The surface covered by the binder ran across two helices, a short strand and the neighbouring loops of the target, a putative pre-16S rRNA nuclease. The binder was a 77-residue miniprotein that met this surface with its first and third helices. Every structure described here, and every verdict on whether a mutation helped or hindered binding, came from computation rather than measurement.

Target sequence: MRVLALDYGSARCGCAISDRSGTLATPLSAIERAPTRRGLAALARLVEAESAERVVVGLPLTLEGGEGEQAAQTREFAEALRRRVRVPVEFHDERLTTRQAERTGRESGSSADPDSIAAAHLLESYLAVQLGGGQG

Starting binder sequence: QRPRRRLSDAELAYYRSRLDYYRRRLERGEYRGYEVDYVRRAIAALQAIVDNPGEDAAEFRRLYREFLLYLARQARQ

This is the structural model for those sequences.
Amino acid sequence: MRVLALDYGSARCGCAISDRSGTLATPLSAIERAPTRRGLAALARLVEAESAERVVVGLPLTLEGGEGEQAAQTREFAEALRRRVRVPVEFHDERLTTRQAERTGRESGSSADPDSIAAAHLLESYLAVQLGGGQG
Amino acid sequence: QRPRRRLSDAELAYYRSRLDYYRRRLERGEYRGYEVDYVRRAIAALQAIVDNPGEDAAEFRRLYREFLLYLARQARQ
């Protein structure tokens, strides 16, 4: 199953796509100003271009599970995107740690698009849950 | 398929990040003895990807995918 993961931010939205098996995450180019009409249209085109069957949006909760302004903005963005795509749009809890450990990217020498790298980490975390909780 | 897919800078940075992640976990002893060989194979595949950015990475990406499937199966036990 091909899954598109979005690491939403007000200025930039990181993007990553899974392979057809739903196992390997690949970062894509980020989308600028994703909550605007142009940004949402670009994301809808990306869903079609990548043949995504599901969209997963990172939900930035606190460690205690509370929602702040970023979480509310993310939910509004996801609702707007749902109106433009024909596939499910789901949330994934960003507290599932892999993203935060990987944000110290200076140790890895990361210099590329950090938002799309973060989206790839989010996607890998999501896929690990799907595979580990799957029908196996 | 004749054309070989070149990895973007973002893809290479992601694989570098994963390589460093698994190396640190291995160094810290966070894998059981029976997992160590699988982790080392994944590290070797990731290392090959990041060291050869102009080369076809398809086989090494396949090996890394198999390792991710292995980890998912282990999480169920």
């Amino acid at each position: 199953m091909r899954v598109l993961a979005l690491d939403y931010g007000s200025a930039r939205c990181g993007c990553a796509i899974s392979d057809r098996s739903g196992t390997l995450a690949t970062p894509l180019s980020a989308i600028e100003r994703a909550p605007t009409r142009r940004g949402l249209a670009a994301l809808a085109r990306l869903v079609e271009a990548e043949s995504a069957e599901r969209v997963v949006v990172g939900l930035p909760l606190t460690l205690e599970g509370g929602e702040g302004e970023q979480a509310a903005q993310t939910r509004e963005f996801a609702e707007a995107l749902r109106r433009r795509v024909r596939v499910p749009v789901e949330f994934h809890d960003e507290r599932l740690t892999t993203r935060q450990a990987e944000r110290t990217g200076r140790e890895s020498g990361s210099s590329a698009d950090p938002d799309s790298i973060a989206a790839a980490h989010l996607l890998e975390s999501y896929l690990a849950v799907q595979l580990g909780g799957g029908q196996g | 398929q004749r054309p070989r897919r070149r990895l973007s800078d973002a893809e290479l940075a992601y694989y570098r990040s994963r390589l460093d992640y698994y190396r640190r976990r291995l160094e810290r002893g966070e894998y059981r003895g029976y997992e160590v060989d699988y982790v080392r194979r994944a590290i070797a595949a990731l290392q090959a990807i990041v060291d050869n950015p102009g080369e076809d990475a398809a086989e090494f990406r396949r090996l890394y995918r198999e390792f991710l499937l292995y980890l998912a199966r282990q999480a169920r036990q």

In the starting model, the binder's first helix placed Ala10 and Glu11 against target Pro27, and Tyr14, Ser17 and Arg18 around target His121. On its third helix, Tyr64 lay against target Leu24, Arg65 formed a salt bridge with target Asp19, and Leu69 and Ala72 met target Leu131. Target Glu124 engaged both helices, through Tyr14, Arg18 and Tyr64.

When D20N and Y21N were put into the binder, predicted affinity for the target fell. Neither Asp20 nor Tyr21, both on the first helix, had held a steady contact, and the variant could not be placed with confidence, so the contacts offered no explanation. Asparagine is a poor helix former, and two in succession may have loosened the helix.

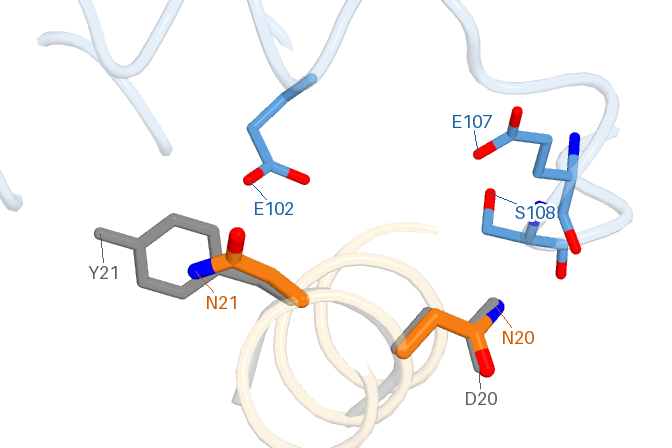
D20N and Y21N laid onto the earlier pose near target Glu102, Glu107 and Ser108, with old side chains in gray, new ones in orange and target residues in blue. Each close-up shows one of several predicted models, with close polar atoms joined by dashes; only those that persist from model to model count as bonds in the text.

After E11Y and L68Y, the modelled affinity was lower than that of the starting design. Binder Glu11 had rested on target Thr26 and Pro27, and Leu68, on the third helix, on target Thr23. No reliable pose emerged, although either aromatic ring may have been too bulky for its site.

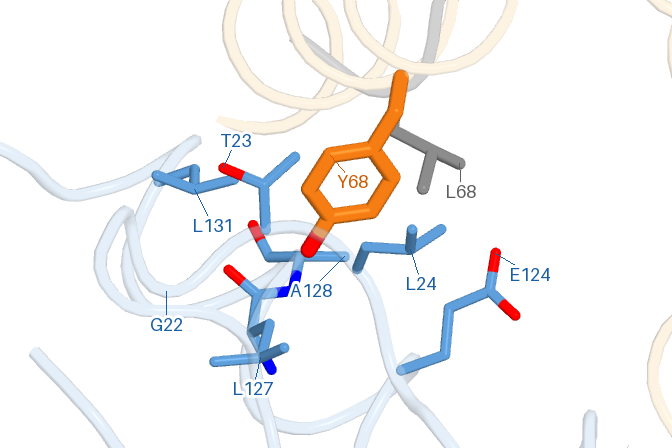
L68Y laid onto the earlier pose beside target Thr23, Leu24 and Glu124.

On the prediction for the next design, Y14F with L68K would make binding stronger. Phe14 gave up the tyrosine's hydrogen bond to target Glu124, but kept its contacts with Pro27, Ala120 and His121 and added Ala25. Lys68 left target Thr23 for Leu24 and Glu124, forming a salt bridge with the latter, while binder Arg61 lost touch with Leu24. A charged partner for the carboxylate and a nonpolar ring among the alanines plausibly suited the site, though their contributions could not be separated. This became the best design so far.

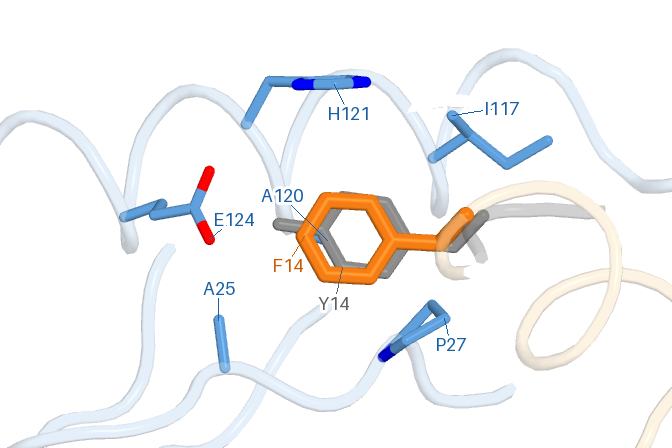
Y14F among target Ala25, Pro27, Ala120, His121 and Glu124.

With A13E and S17E, predicted binding deteriorated sharply relative to the best design so far. Binder Ala13 had only grazed target Ser110, Ala112 and Ile117, whereas Ser17 had hydrogen-bonded to His121. The variant's pose was uncertain. The two glutamates stood one helical turn apart and may have repelled or crowded each other.

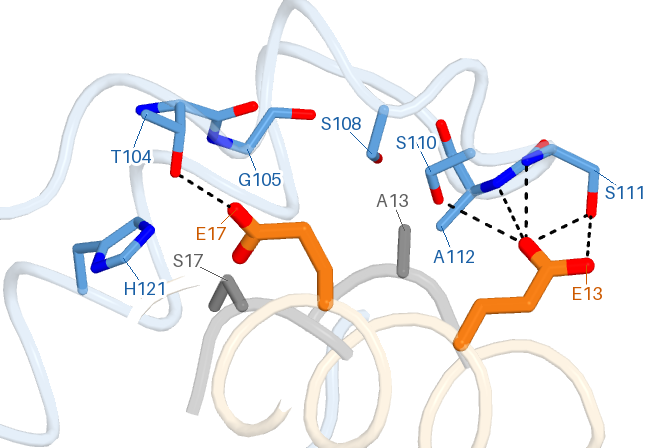
A13E and S17E near target Ser111, Ala112 and His121.

The computed outcome of F14E with R76H was strongly negative for binding. Binder Phe14 had occupied the patch formed by target Ala25, Pro27, Ala120 and His121, and Arg76, at the end of the third helix, had hydrogen-bonded to the backbone of target Leu131. No dependable pose was obtained. A carboxylate on a largely nonpolar patch, close to target Glu124, was a likely liability, although histidine's shorter reach may also have mattered.

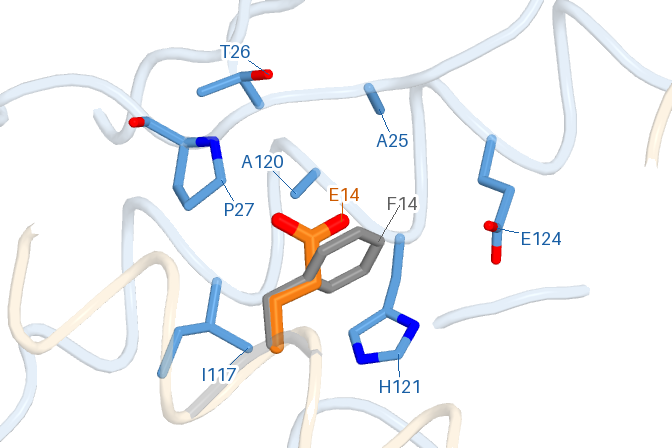
F14E laid onto the earlier pose among target Ala25, Pro27, Ala120, His121 and Glu124.

According to the prediction, Y64N and L69Y made the binder much worse at holding the target. Binder Tyr64 had both covered target Leu24 and hydrogen-bonded to Glu124, while Leu69 had lain against Thr23. The model could not settle on a placement, but asparagine was probably too short for the tyrosine's two roles, and a ring at position 69 may have added crowding.

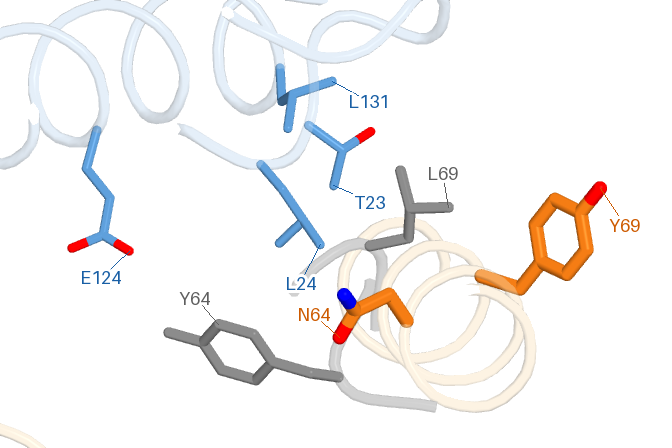
Y64N and L69Y laid onto the earlier pose beside target Thr23, Leu24, Glu124 and Leu131.

When A13E and E35D were introduced, predicted affinity rose substantially. Where alanine had scarcely reached the target, Glu13 lay against target Ser111 and Ile117 and hydrogen-bonded to Ser111 and the backbone of Ala112. Binder Tyr15 gained a hydrogen bond to the backbone of target Ala25, Arg61 returned to Leu24 and Tyr64 settled against Glu124, although Phe14 left Pro27 and Leu69 left Thr23. Position 35, in a binder loop, made no steady contact with either side chain. Glu13 was therefore the likelier cause, though it was not tested alone. Both mutations were carried forward.

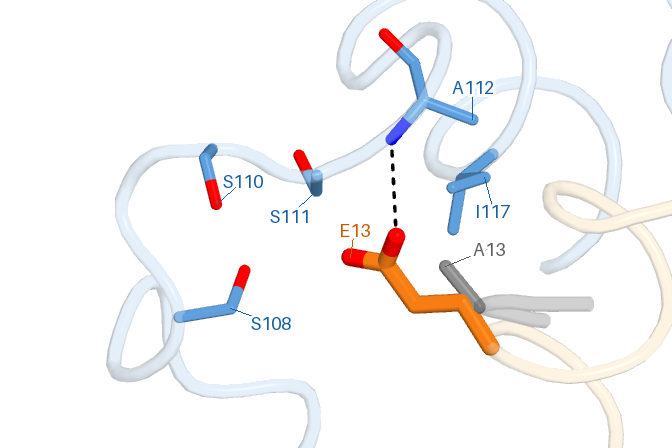
A13E beside target Ser110, Ser111, Ala112 and Ile117.

After R25L and A75R, the expected affinity was far lower than that of the best design so far. Binder Arg25, on the first helix, had just brushed target Gln135, and Ala75, on the third, had rested on Gly133. Arginine may have been too large for that close approach, but with no trustworthy pose, these peripheral contacts explained little.

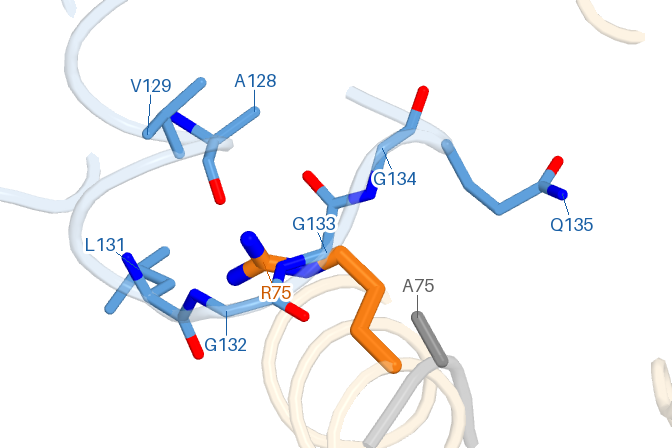
A75R laid onto the earlier pose near target Leu131, Gly132 and Gly133.

On the next prediction, E13V with F14Y would make binding weaker. Val13 touched target Ala112 and Ile117 but lacked the glutamate's hydrogen bonds. Tyr14 regained its hydrogen bond to target Glu124, while binder Tyr64 no longer packed against that residue and Tyr31 picked up target Gly136. The restored hydroxyl evidently brought no net advantage in this setting, though the loss could not be assigned to either mutation.

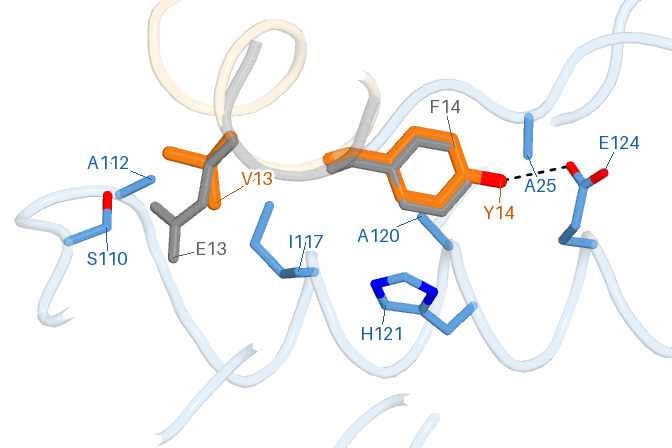
E13V and F14Y beside target Ala25, Ala112, Ile117, His121 and Glu124.

With R4H and F14T, modelled binding deteriorated severely. Arg4, in the binder's opening loop, had touched target Thr26, and Phe14 had spanned Ala25, Ala120, His121 and Glu124. The pose was again unresolved. Threonine is small and unfavourable in helices, and this second setback on removing the ring suggested that position 14 needed an aromatic side chain.

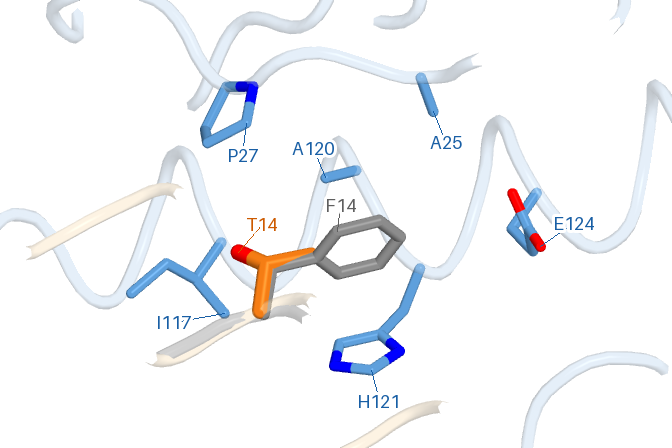
F14T laid onto the earlier pose among target Ala25, Ala120, His121 and Glu124.

For D20Q with Y21E, the computed outcome was negative for binding. In the best design so far, binder Asp20 had formed a salt bridge with target Arg103, and Tyr21 had lain on Gln100. Neutral Gln20 made no steady contact, and Glu21 hardly reached Gln100. The binder shifted, gaining hydrogen bonds to target Thr26 and Ser110 but losing the contacts of Glu11 with Pro27, Glu13 with Ile117 and Phe14 with Ala25. The original pair may have helped to steady the first helix.

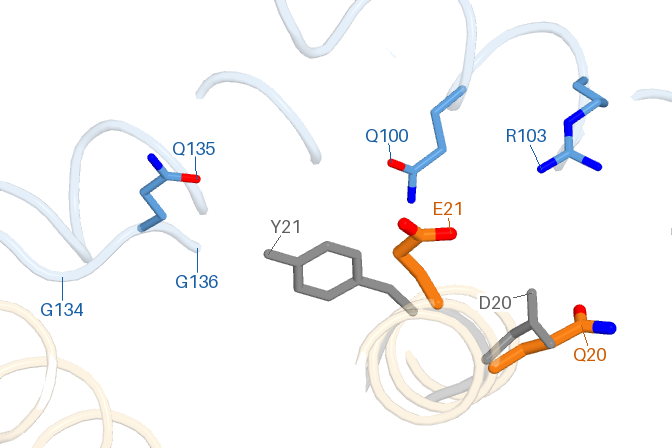
D20Q and Y21E near target Gln100 and Arg103.

According to the prediction, A10L and A72Y left the binder worse at holding the target. Leu10 extended the alanine's contact with target Pro27 to Leu28, Asp113 and Ile117, and Tyr72 reached Ala128 as well as Leu131. Some packing was gained elsewhere, but binder Ser17 left target Thr104 and Tyr64 stopped packing against Glu124. The larger side chains thus touched more of the target without benefit, perhaps because they disturbed the seating of the helices.

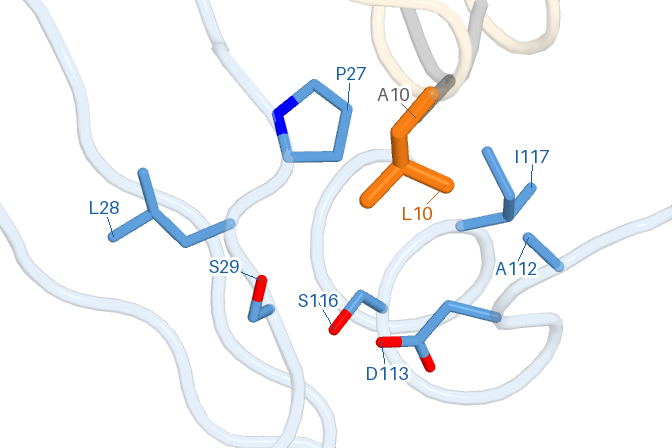
A10L beside target Pro27, Leu28, Asp113 and Ile117.

When A10Y and R25H were put into the binder, predicted affinity fell steeply. Tyr10 kept target Pro27 and added Ala112, His25 lost the arginine's faint contact with Gln135, and binder Ser17 again left Thr104. These modest changes did not account for so large a drop. Both enlargements of Ala10 had, however, appeared in poorer designs, as had both replacements of Arg25.

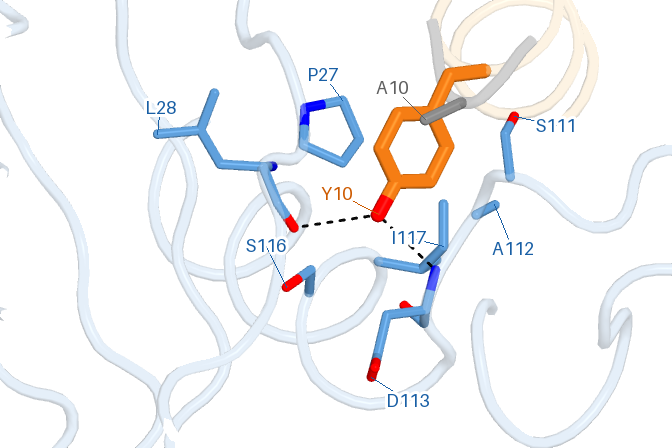
A10Y beside target Pro27, Ala112 and Ile117.

After R65S and L71A, the computed affinity was much lower. Ser65 still touched target Leu24 but lost the arginine's salt bridge with Asp19 and its contact with Thr23. Position 71, also on the third helix, had no steady target contact before or after. The binder moved, bringing Phe14 onto target Ile117 and Leu69 onto Leu131, while Phe14 and Tyr15 lost Ala25 and Glu13 lost its hydrogen bond to Ser111. The salt bridge had probably served as an anchor, although L71A may have weakened the binder's own fold.

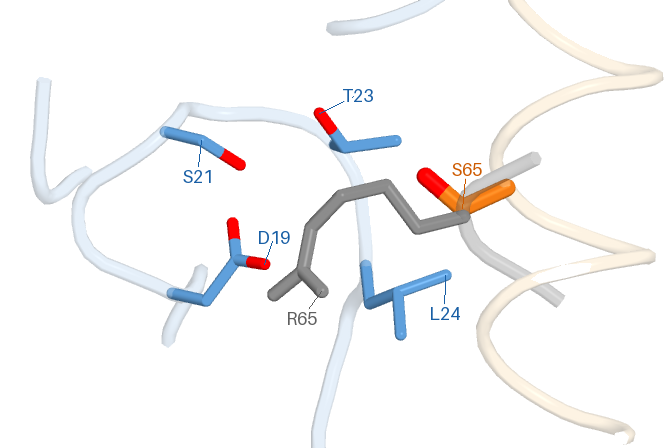
R65S beside target Asp19, Ser21, Thr23 and Leu24.

On the prediction for Y22V with K68P, binding would be far weaker. Binder Tyr22, on the first helix, had touched target Gly136, and Lys68 had lain on Thr23 while pairing with Glu124. No convincing pose was found. Proline could not supply that salt bridge and would be expected to distort the third helix in the middle of its binding face.

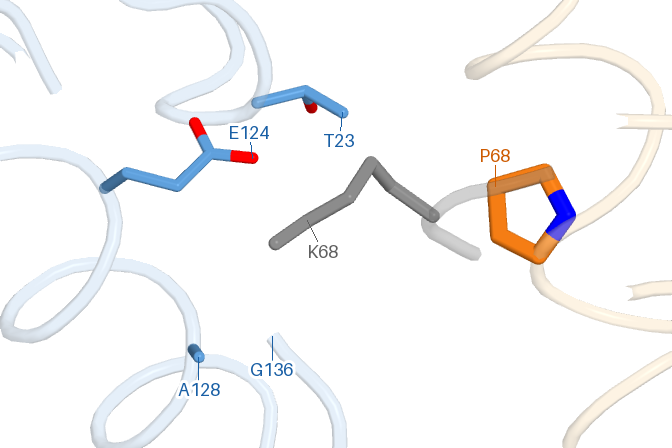
K68P laid onto the earlier pose near target Thr23, Glu124 and Ala128.

With E13V and S17E, predicted binding improved on the best design so far. Val13 exchanged the glutamate's hydrogen bonds for nonpolar contact with target Ala112 and Ile117. Glu17, replacing a serine that had rested on target Thr104, reached Ala101 and hydrogen-bonded to His121. Binder Leu69 regained Leu131, Glu11 left Pro27, and an unfavourable approach of binder Arg24 to target Arg103 disappeared. Each new residue had appeared earlier in a poorer design, so its value seemed to depend on its neighbours, with a glutamate suiting position 13 or 17 but not both. The two mutations were retained.

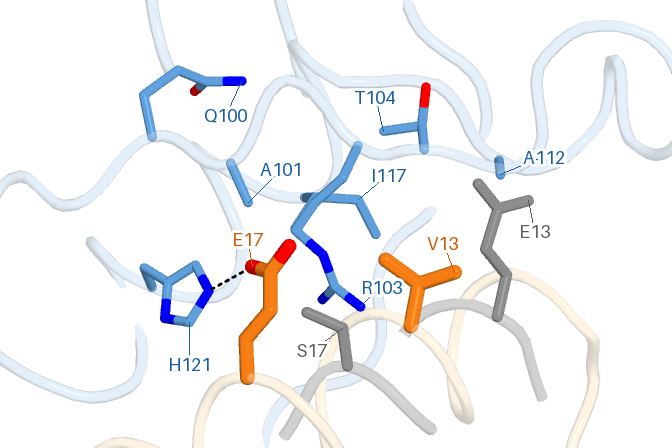
E13V and S17E beside target Ala101, Ala112, Ile117 and His121.

That design was the best overall. It differed from the start by A13V, Y14F, S17E, E35D and L68K, had a confidently modelled interface, and was predicted to bind far better.

Final binder sequence: QRPRRRLSDAELVFYRERLDYYRRRLERGEYRGYDVDYVRRAIAALQAIVDNPGEDAAEFRRLYREFKLYLARQARQ

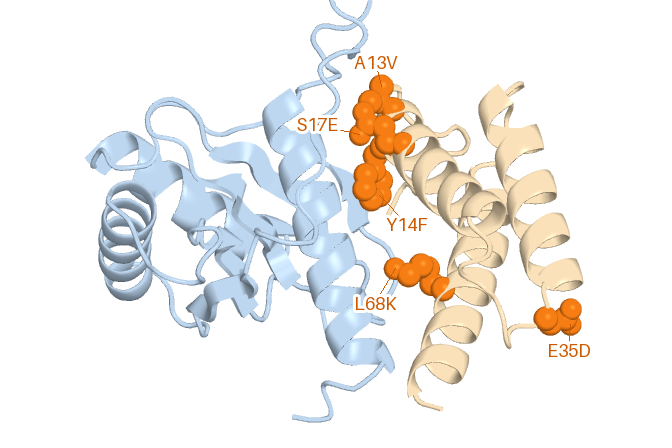
The whole final complex, with the target in pale blue, the binder in pale orange and the side chains that differ from the start as orange spheres.

Taken together, the predictions favoured a binder with an aromatic ring at position 14, preferably phenylalanine, against target Ala25, Ala120 and His121. They favoured surrounding target Glu124 with positive charges from Arg18 and Lys68 and hydrogen bonds from Tyr22 and Tyr64, while Arg65 paired with target Asp19 and Tyr15 bonded to the backbone of Ala25. Positions 13 and 17 did best with valine against target Ala112 and Ile117 and glutamate reaching His121. Small residues were preferred at positions 10, 72 and 75, and Asp20, Tyr21 and Arg25 were best left alone. Since mutations were always made in pairs, the individual assignments remained inferences, but the predictions argued against glutamates at both 13 and 17, a small or acidic residue at 14, shortening Tyr64 or Arg65, and tyrosine or proline at 68.